# Minibinder mutations against a DUF3841 domain-containing protein

The target was a DUF3841 domain-containing protein from Bacillaceae.

Target sequence: MPIYFTNQAIEVVNQLNKTGYLTGKAEFVDIDFLPSYRWMIEQMGKRLNHNGSYPIWLWTTKPNLQSEGHFNKGTKAVCLTVEIPENQILFSDFSAWHCVLNNGFCPMTEEEDTLFDDGKLTITKEQSWERIFDLAKLQNSEMWNNGVQIVQGVTPIIQKEQIVNIEYFIAK

Starting binder: MQFFSPLVRLFLFRLRRRLKKLNNDDDDDDDDDFQIISIEVTTDDSHGGFPRTVFKFYVKSKGGDFAVEIIIPLQ

The two are predicted to dock like this:
Amino acid sequence: MPIYFTNQAIEVVNQLNKTGYLTGKAEFVDIDFLPSYRWMIEQMGKRLNHNGSYPIWLWTTKPNLQSEGHFNKGTKAVCLTVEIPENQILFSDFSAWHCVLNNGFCPMTEEEDTLFDDGKLTITKEQSWERIFDLAKLQNSEMWNNGVQIVQGVTPIIQKEQIVNIEYFIAK
Amino acid sequence: MQFFSPLVRLFLFRLRRRLKKLNNDDDDDDDDDFQIISIEVTTDDSHGGFPRTVFKFYVKSKGGDFAVEIIIPLQ
Repeated sequence: MPIYFTNQAIEVVNQLNKTGYLTGKAEFVDIDFLPSYRWMIEQMGKRLNHNGSYPIWLWTTKPNLQSEGHFNKGTKAVCLTVEIPENQILFSDFSAWHCVLNNGFCPMTEEEDTLFDDGKLTITKEQSWERIFDLAKLQNSEMWNNGVQIVQGVTPIIQKEQIVNIEYFIAK
Repeated sequence: MQFFSPLVRLFLFRLRRRLKKLNNDDDDDDDDDFQIISIEVTTDDSHGGFPRTVFKFYVKSKGGDFAVEIIIPLQ
């Protein structure tokens, strides 16, 4: 079964012990990104046959826990190693996801971006966002190919039994 | 976390396009080009527990030098 990684605040460990599971929580989402998260929740509903839960974010490779930016400096946190079936995860291109977060068009080429800016395309901004899920097409595109694709995933729930390792760290 | 190379490229492309449109309203300047002279990357955690990566581009242009910031949230 494939292995993934998710960084969580240490309080999640108590939740897992009490309830046996973890779900995503709206209170951890910057208010400026709530519309983008609502869009992702809708995509999860359509593509994973799930709804109503905020995403739990997953990495396909273990993050460097000593790097800055995971949480505010000094936050006590955990890196959970989890086993989850691939069909319960909606994967996307990490870089292209930022088009959604910034409420902007997701172009395949610089020419296409100019045509969109000029009002000459019929594709809508929101229609372009679905491109973030087509990893192979993005890897082969002029815009998004940089030799290394950073893949992220979202899942609606993690069961305690899916957790195979817990590494404690203090955010830098 | 690597530099968001495709995002930075797209942002720079859009910035160049915007600056060219502004300069097209000024018909006497032959030095309408701009140059990105450096990129500074910092992490900013002032937003209630959701740190952000800030890219700051130092730009030289005919109208003067300036900095432009873009903000990329971490997940």

All structures and binding changes described here were predicted by computer, and none was measured experimentally.

## The helix and the central loop

Step 1, R17->H in the binder's first helix, was predicted to be deleterious. The arginine had formed salt bridges with target D113 and D117 and a hydrogen bond to T114. A short, mostly uncharged histidine probably could not replace these, but the variant could not be placed reliably on the target.

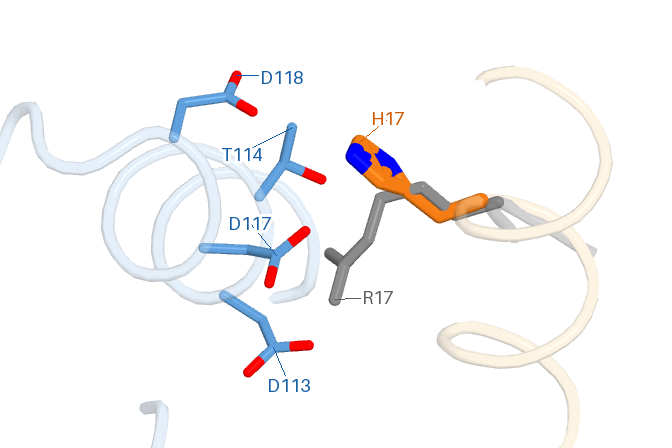
R17->H, with the old side chain in gray, the new one in orange and target D113, T114, D117 and D118 in blue. Throughout, dashed lines are the polar contacts of just the one model drawn; some don't hold up in repeat predictions, and the text doesn't count them.

Step 2 combined helix and central loop mutations, R14->M/R17->K/D45->L/F50->I, and the prediction was strongly deleterious. Binder R14 had bonded to target D113 and the F105 backbone, while the loop residues had touched target N72 and F28. No dependable complex emerged, so the loss of the R14 charge was only one possible cause.

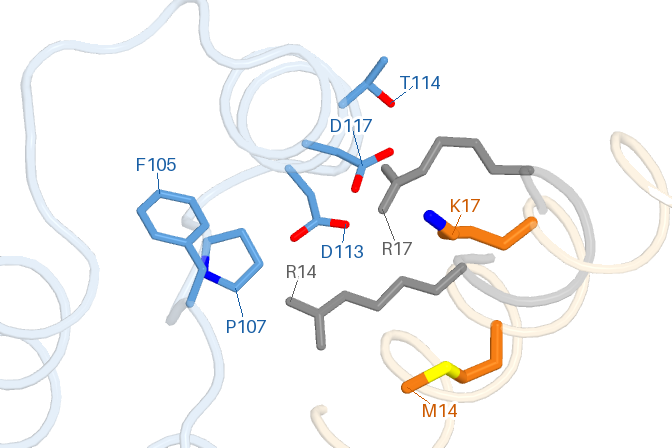
R17->K/R14->M overlaid on the earlier pose, near target F105, D113 and D117.

## The strands and adjoining loops

Step 3, P73->A in the binder's tail, was predicted to be beneficial and became the running best. Alanine kept the contact with target F33, gave up L101 and made a backbone hydrogen bond to H98. Binder I71 also gained a backbone bond to target N102. Proline lacks an amide hydrogen and restricts the chain, so removing it plausibly freed the backbone for these bonds.

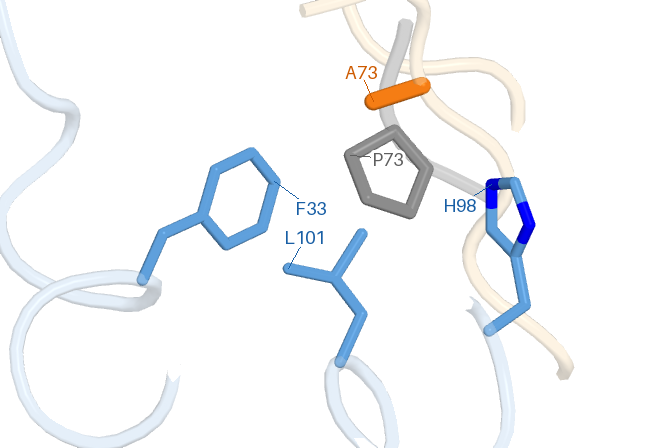
P73->A beside target F33, H98 and L101.

In step 2's wake the central loop had stayed as it began, and step 4, I70->V in the third strand, also left it alone. The mutation was predicted to be neutral and was not kept. Both side chains only grazed target N102, so little contact was at stake.

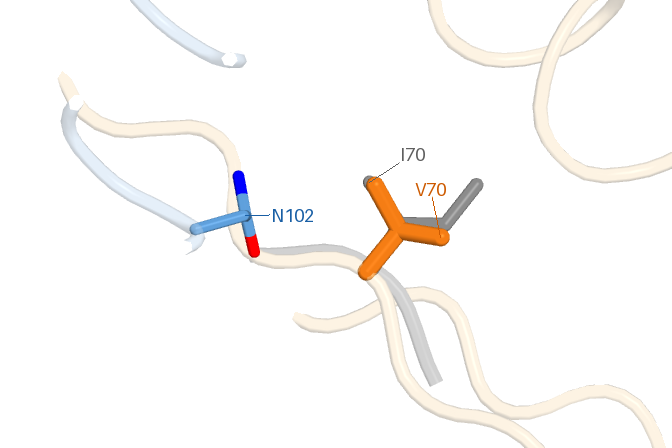
I70->V beside target N102.

A neutral prediction also followed step 5, F50->R/P51->V/K56->R, leaving the running best unchanged. In the central loop, R50 traded contact with target F28 for a hydrogen bond to the N7 backbone, and V51 lost target H70. Position 56, in the binder's second strand, made no lasting contact either way.

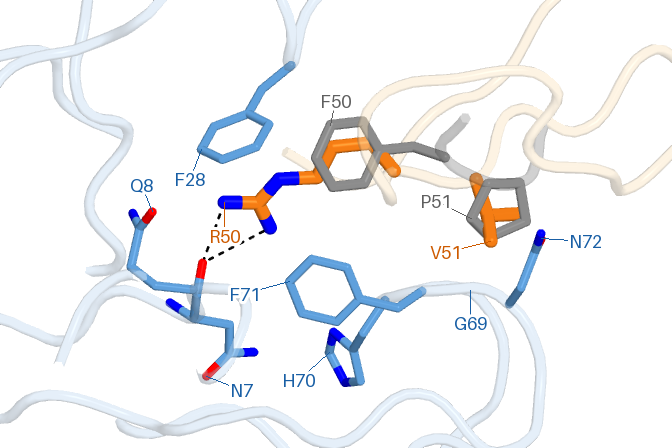
P51->V/F50->R among target N7, F28, G69, H70 and F71.

Step 6, R52->K in the second strand, was predicted to be neutral and was set aside. Lysine preserved the salt bridge to target D32 and the contact with F33, and added a bridge to D30. Binder D44 came close to target D30, however, and repulsion may have offset that gain.

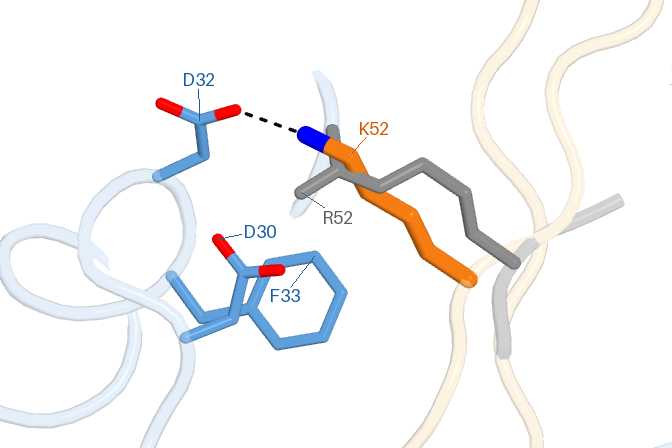
R52->K facing target D30, D32 and F33.

## Contacts across the helix, loop and tail

For step 7, L7->I/H47->P/I72->L, the predicted effect was neutral, and nothing was carried forward. Helix residue I7 kept target H98 and added W144, while strand residue L72 rested on target H98 as isoleucine had. Binder loop position 47 remained without a stable contact. Swapping similar hydrophobic side chains seemed to be tolerated here.

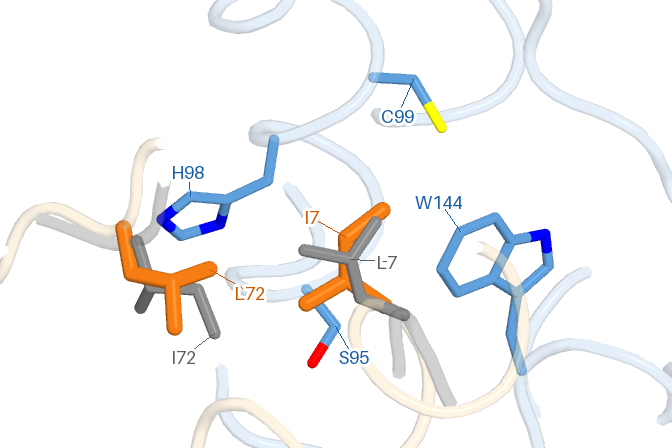
L7->I/I72->L around target H98, C99 and W144.

Step 8, L10->R/D45->P/I72->M/L74->Y, was predicted to be strongly deleterious. Helix residue L10 had nestled against target P107, M143 and W144, and tail residue L74 against target W59, G69, H70 and F94. Putting a charge into the first of these, a nonpolar patch, was a plausible cause, but the pose was uncertain and four residues had changed together.

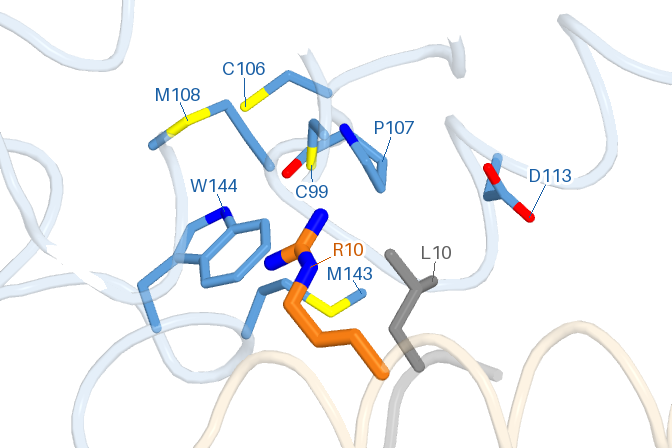
L10->R superimposed on the earlier pose, near target P107, M143 and W144.

Step 9 introduced F13->R/R14->E/R17->Y/I71->L, with a strongly deleterious predicted effect. The three helix positions had faced the target's acidic E110, D113 and D117, and strand residue I71 had lain against target F33. Glutamate at binder position 14 would be expected to repel target D113, although there was no trustworthy pose to confirm it.

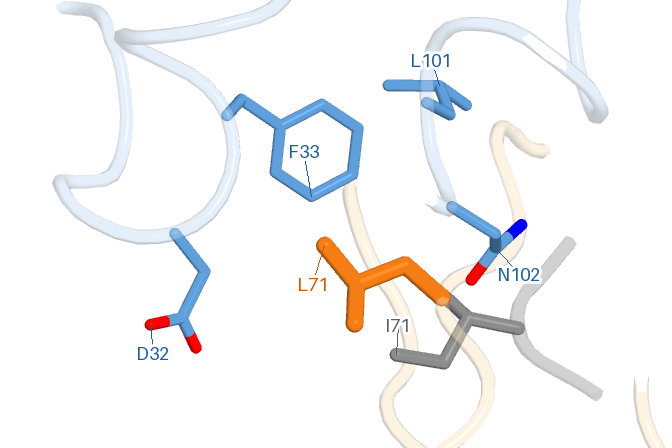
I71->L near target D32, F33, L101 and N102.

In step 10, R14->Q/F50->W/R52->T/Q75->E was predicted to be deleterious. The binder shifted and lost the salt bridges from R14 to target D113 and from R52 to target D32. Binder W50 now lay against target W59 and F94, while E75 at the tail's end lost target Y37 and W57. With the whole pose altered, no single mutation could be blamed.

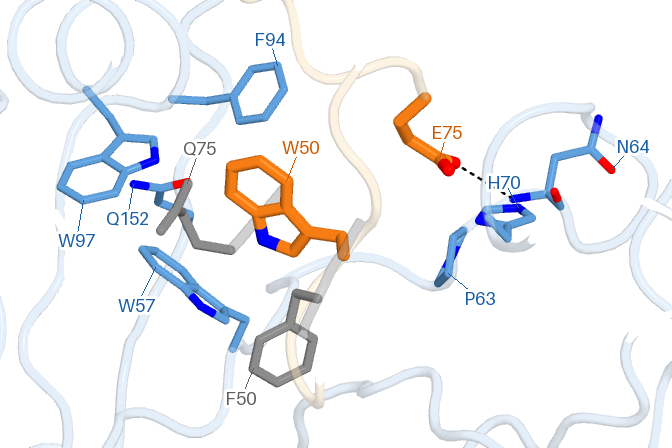
F50->W/Q75->E near target W57, H70 and F94, with the old binder overlaid on the new pose.

The prediction for step 11, F4->Y/P6->R/F50->L/R52->E, was strongly deleterious. Binder E52 lost the bridge to target D32 and placed a negative charge near D30, a likely penalty. In addition, L50 only brushed target F28 and F71, and helix residue R6 lacked proline's contact with target W144. Binder position 4 had no stable contact before or after.

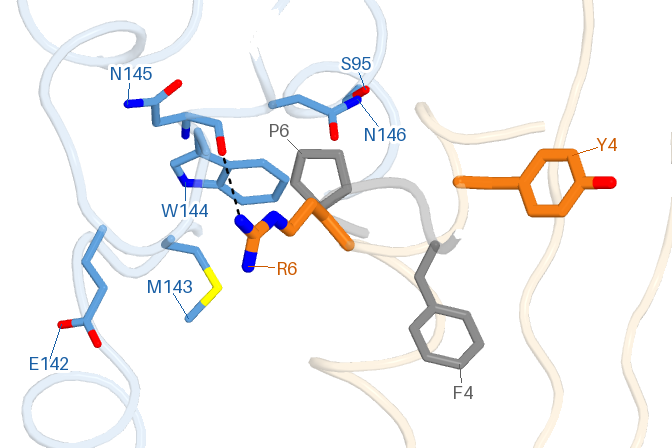
P6->R/F4->Y near target S95, W144, N145 and N146.

Step 12, F11->T/R17->Y/G49->Y, was predicted to be beneficial, and all three mutations entered the running best. On the helix, Y17 gave up arginine's salt bridges but lay along target T114, D117 and D118, hydrogen bonding to D118. Neighboring binder R18 picked up a bridge to target D117, which may have compensated. In the loop, Y49 added contact with target F28 and bonded backbone to backbone with N72, while T11 lost only a glancing contact with target N102. Either tyrosine could have contributed. R17->Y had also been part of step 9, which suggested that the other mutations there had done the damage.

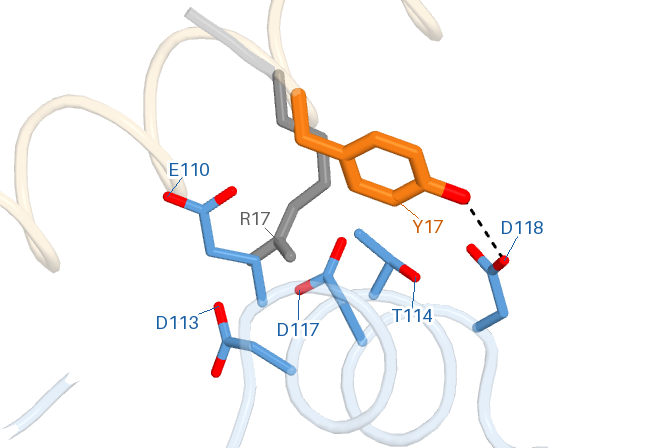
R17->Y alongside target D113, T114, D117 and D118.

Step 13 made F13->L/R52->K/Q75->P and was predicted to be strongly deleterious. Helix residue L13 lost target T114. Tail residue P75 still touched target aromatic rings but lacked glutamine's hydrogen bond to Y37. Binder K52 kept both salt bridges and had been neutral alone, so the other two mutations were the likelier causes.

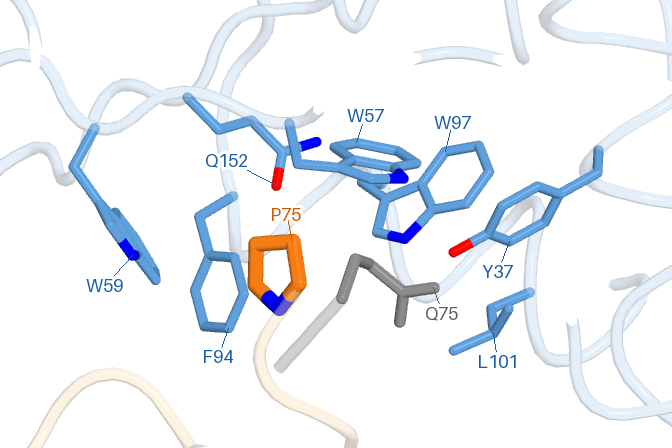
Q75->P among target Y37, W57, W59 and F94.

With F3->E/L7->I/G48->A/F50->R, step 14 was predicted to be beneficial and supplied the new running best. In the loop, R50 hydrogen bonded to the target backbone at N7 and H70 while staying against F71, and A48 added contact with target D30. Binder I7 gained target C99, whereas E3, near the N terminus, lost the contacts with target F94, S95 and I150. L7->I and F50->R had each appeared in neutral combinations, so the gain may have depended on the other mutations or on the changed background.

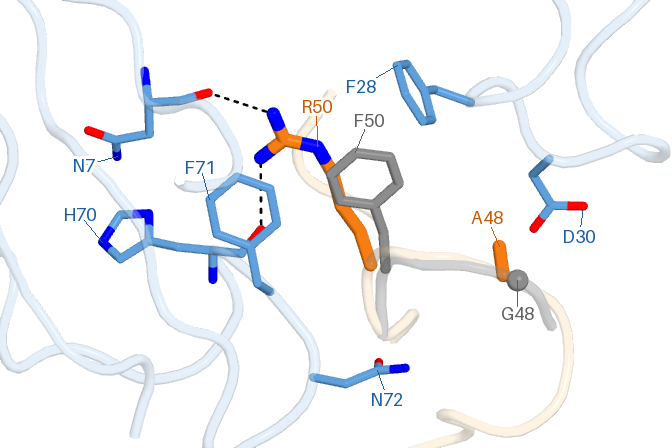
F50->R/G48->A near target N7, D30, H70, F71 and N72.

## The helix and the end of the tail

Step 15, F13->H/K21->I/R52->K/L74->F, gave a strongly deleterious prediction. On the helix, I21 lost lysine's salt bridges to target D117 and D118, the most evident cost. Binder H13 formed hydrogen bonds to target E110 and T114, and K52 and F74 retained their predecessors' partners, although a poorer fit at these positions could not be excluded.

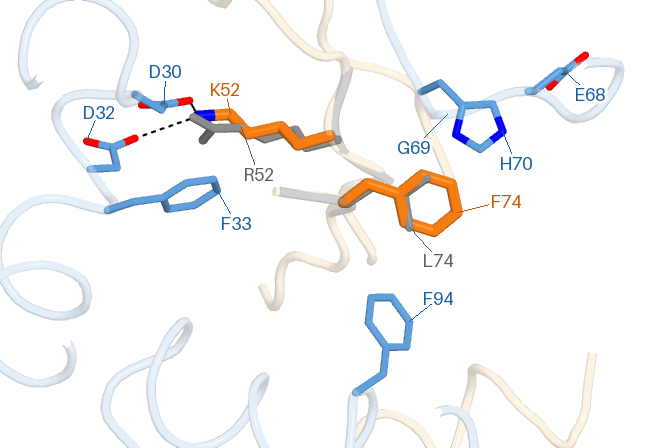
L74->F/R52->K with target D30, D32, G69, H70 and F94.

In step 16, Y17->R/H47->P/L74->Y was predicted to be deleterious. Binder R17 recovered its bridges to target D113 and D117 but lost D118, and binder L10, F13 and R18 each lost some packing. Y74 touched the same target residues as leucine, and P47 lost only a marginal contact with target D30. This fitted a preference for tyrosine at binder position 17, but extra bulk at 74 could also have been responsible.

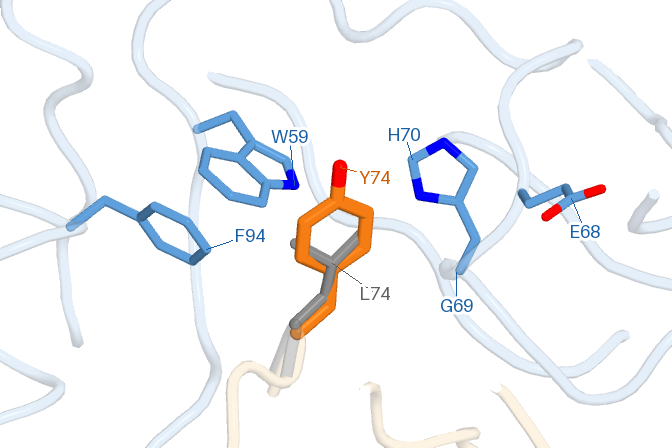
L74->Y against target W59, G69, H70 and F94.

Step 17, I7->V/R14->Y/Y49->I/Q75->W, was predicted to be strongly deleterious. It removed the R14 charge that had paired with target D113, the Y49 ring that by then lay on target A9 and F71, and the Q75 side chain bonded to target Y37. It also shortened the binder residue touching target H98 and C99. The variant had no reliable placement, so the contacts could not show which change mattered most.

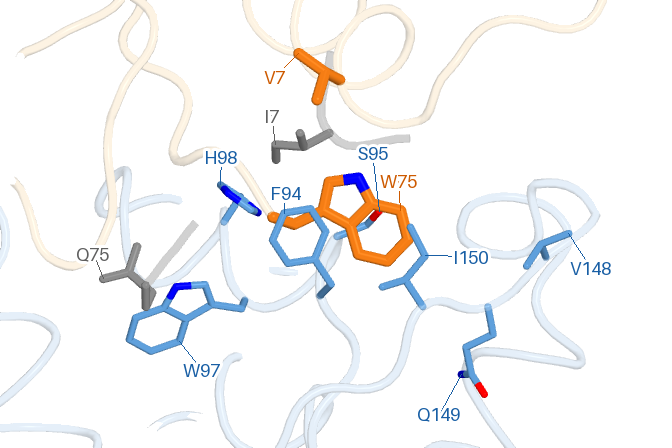
Q75->W/I7->V mapped onto the earlier pose, near target F94, S95, W97 and H98.

## The whole interface

The overall best design came from step 14 and carried F3->E/L7->I/F11->T/R17->Y/G48->A/G49->Y/F50->R/P73->A. Together these mutations were predicted to be strongly beneficial relative to the start, and the interface was modelled with confidence.

Final binder: MQEFSPIVRLTLFRLRYRLKKLNNDDDDDDDDDFQIISIEVTTDDSHAYRPRTVFKFYVKSKGGDFAVEIIIALQ

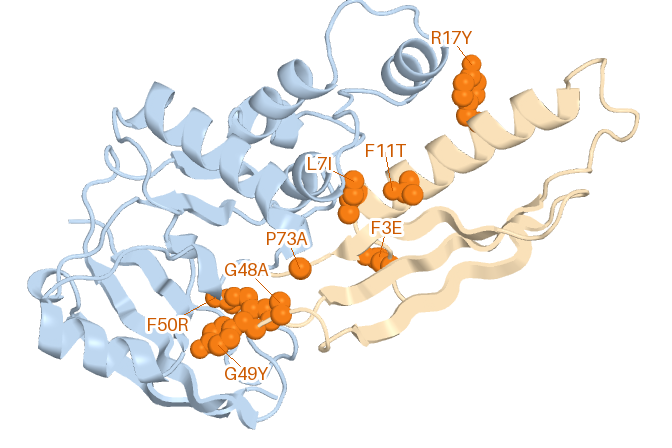
The final complex, with the target in pale blue, the binder in pale orange and side chains that differ from the start as orange spheres.

On the binder's helix, the predictions favored nonpolar residues followed by a mix of aromatic and basic ones. P6, I7 and L10 covered the target surface around H98, P107, M143 and W144. Farther along, F13 and Y17 lay on the target's acidic helix from E110 to D118, while binder R14, R18 and K21 supplied salt bridges.

In the central loop, the favored design used backbone bonds to target N72, an aromatic Y49 on target F71, and R50 reaching the target backbone. Binder position 52 suited a positive side chain, either arginine or lysine, facing target D30 and D32. In the third strand and tail, the predictions favored aliphatic residues at 70 to 72, leucine at 74 and glutamine at 75. The preference for alanine over proline at 73 was the only gain isolated by a single mutation.

The predictions argued against histidine at binder position 17. They also disfavored every variant that replaced F13, R14, K21 or Q75, put a charge at 10, removed the positive charge at 52 or placed an aromatic ring at 74. Those changes were only tried in combinations, so each was a reason for caution rather than an established cause.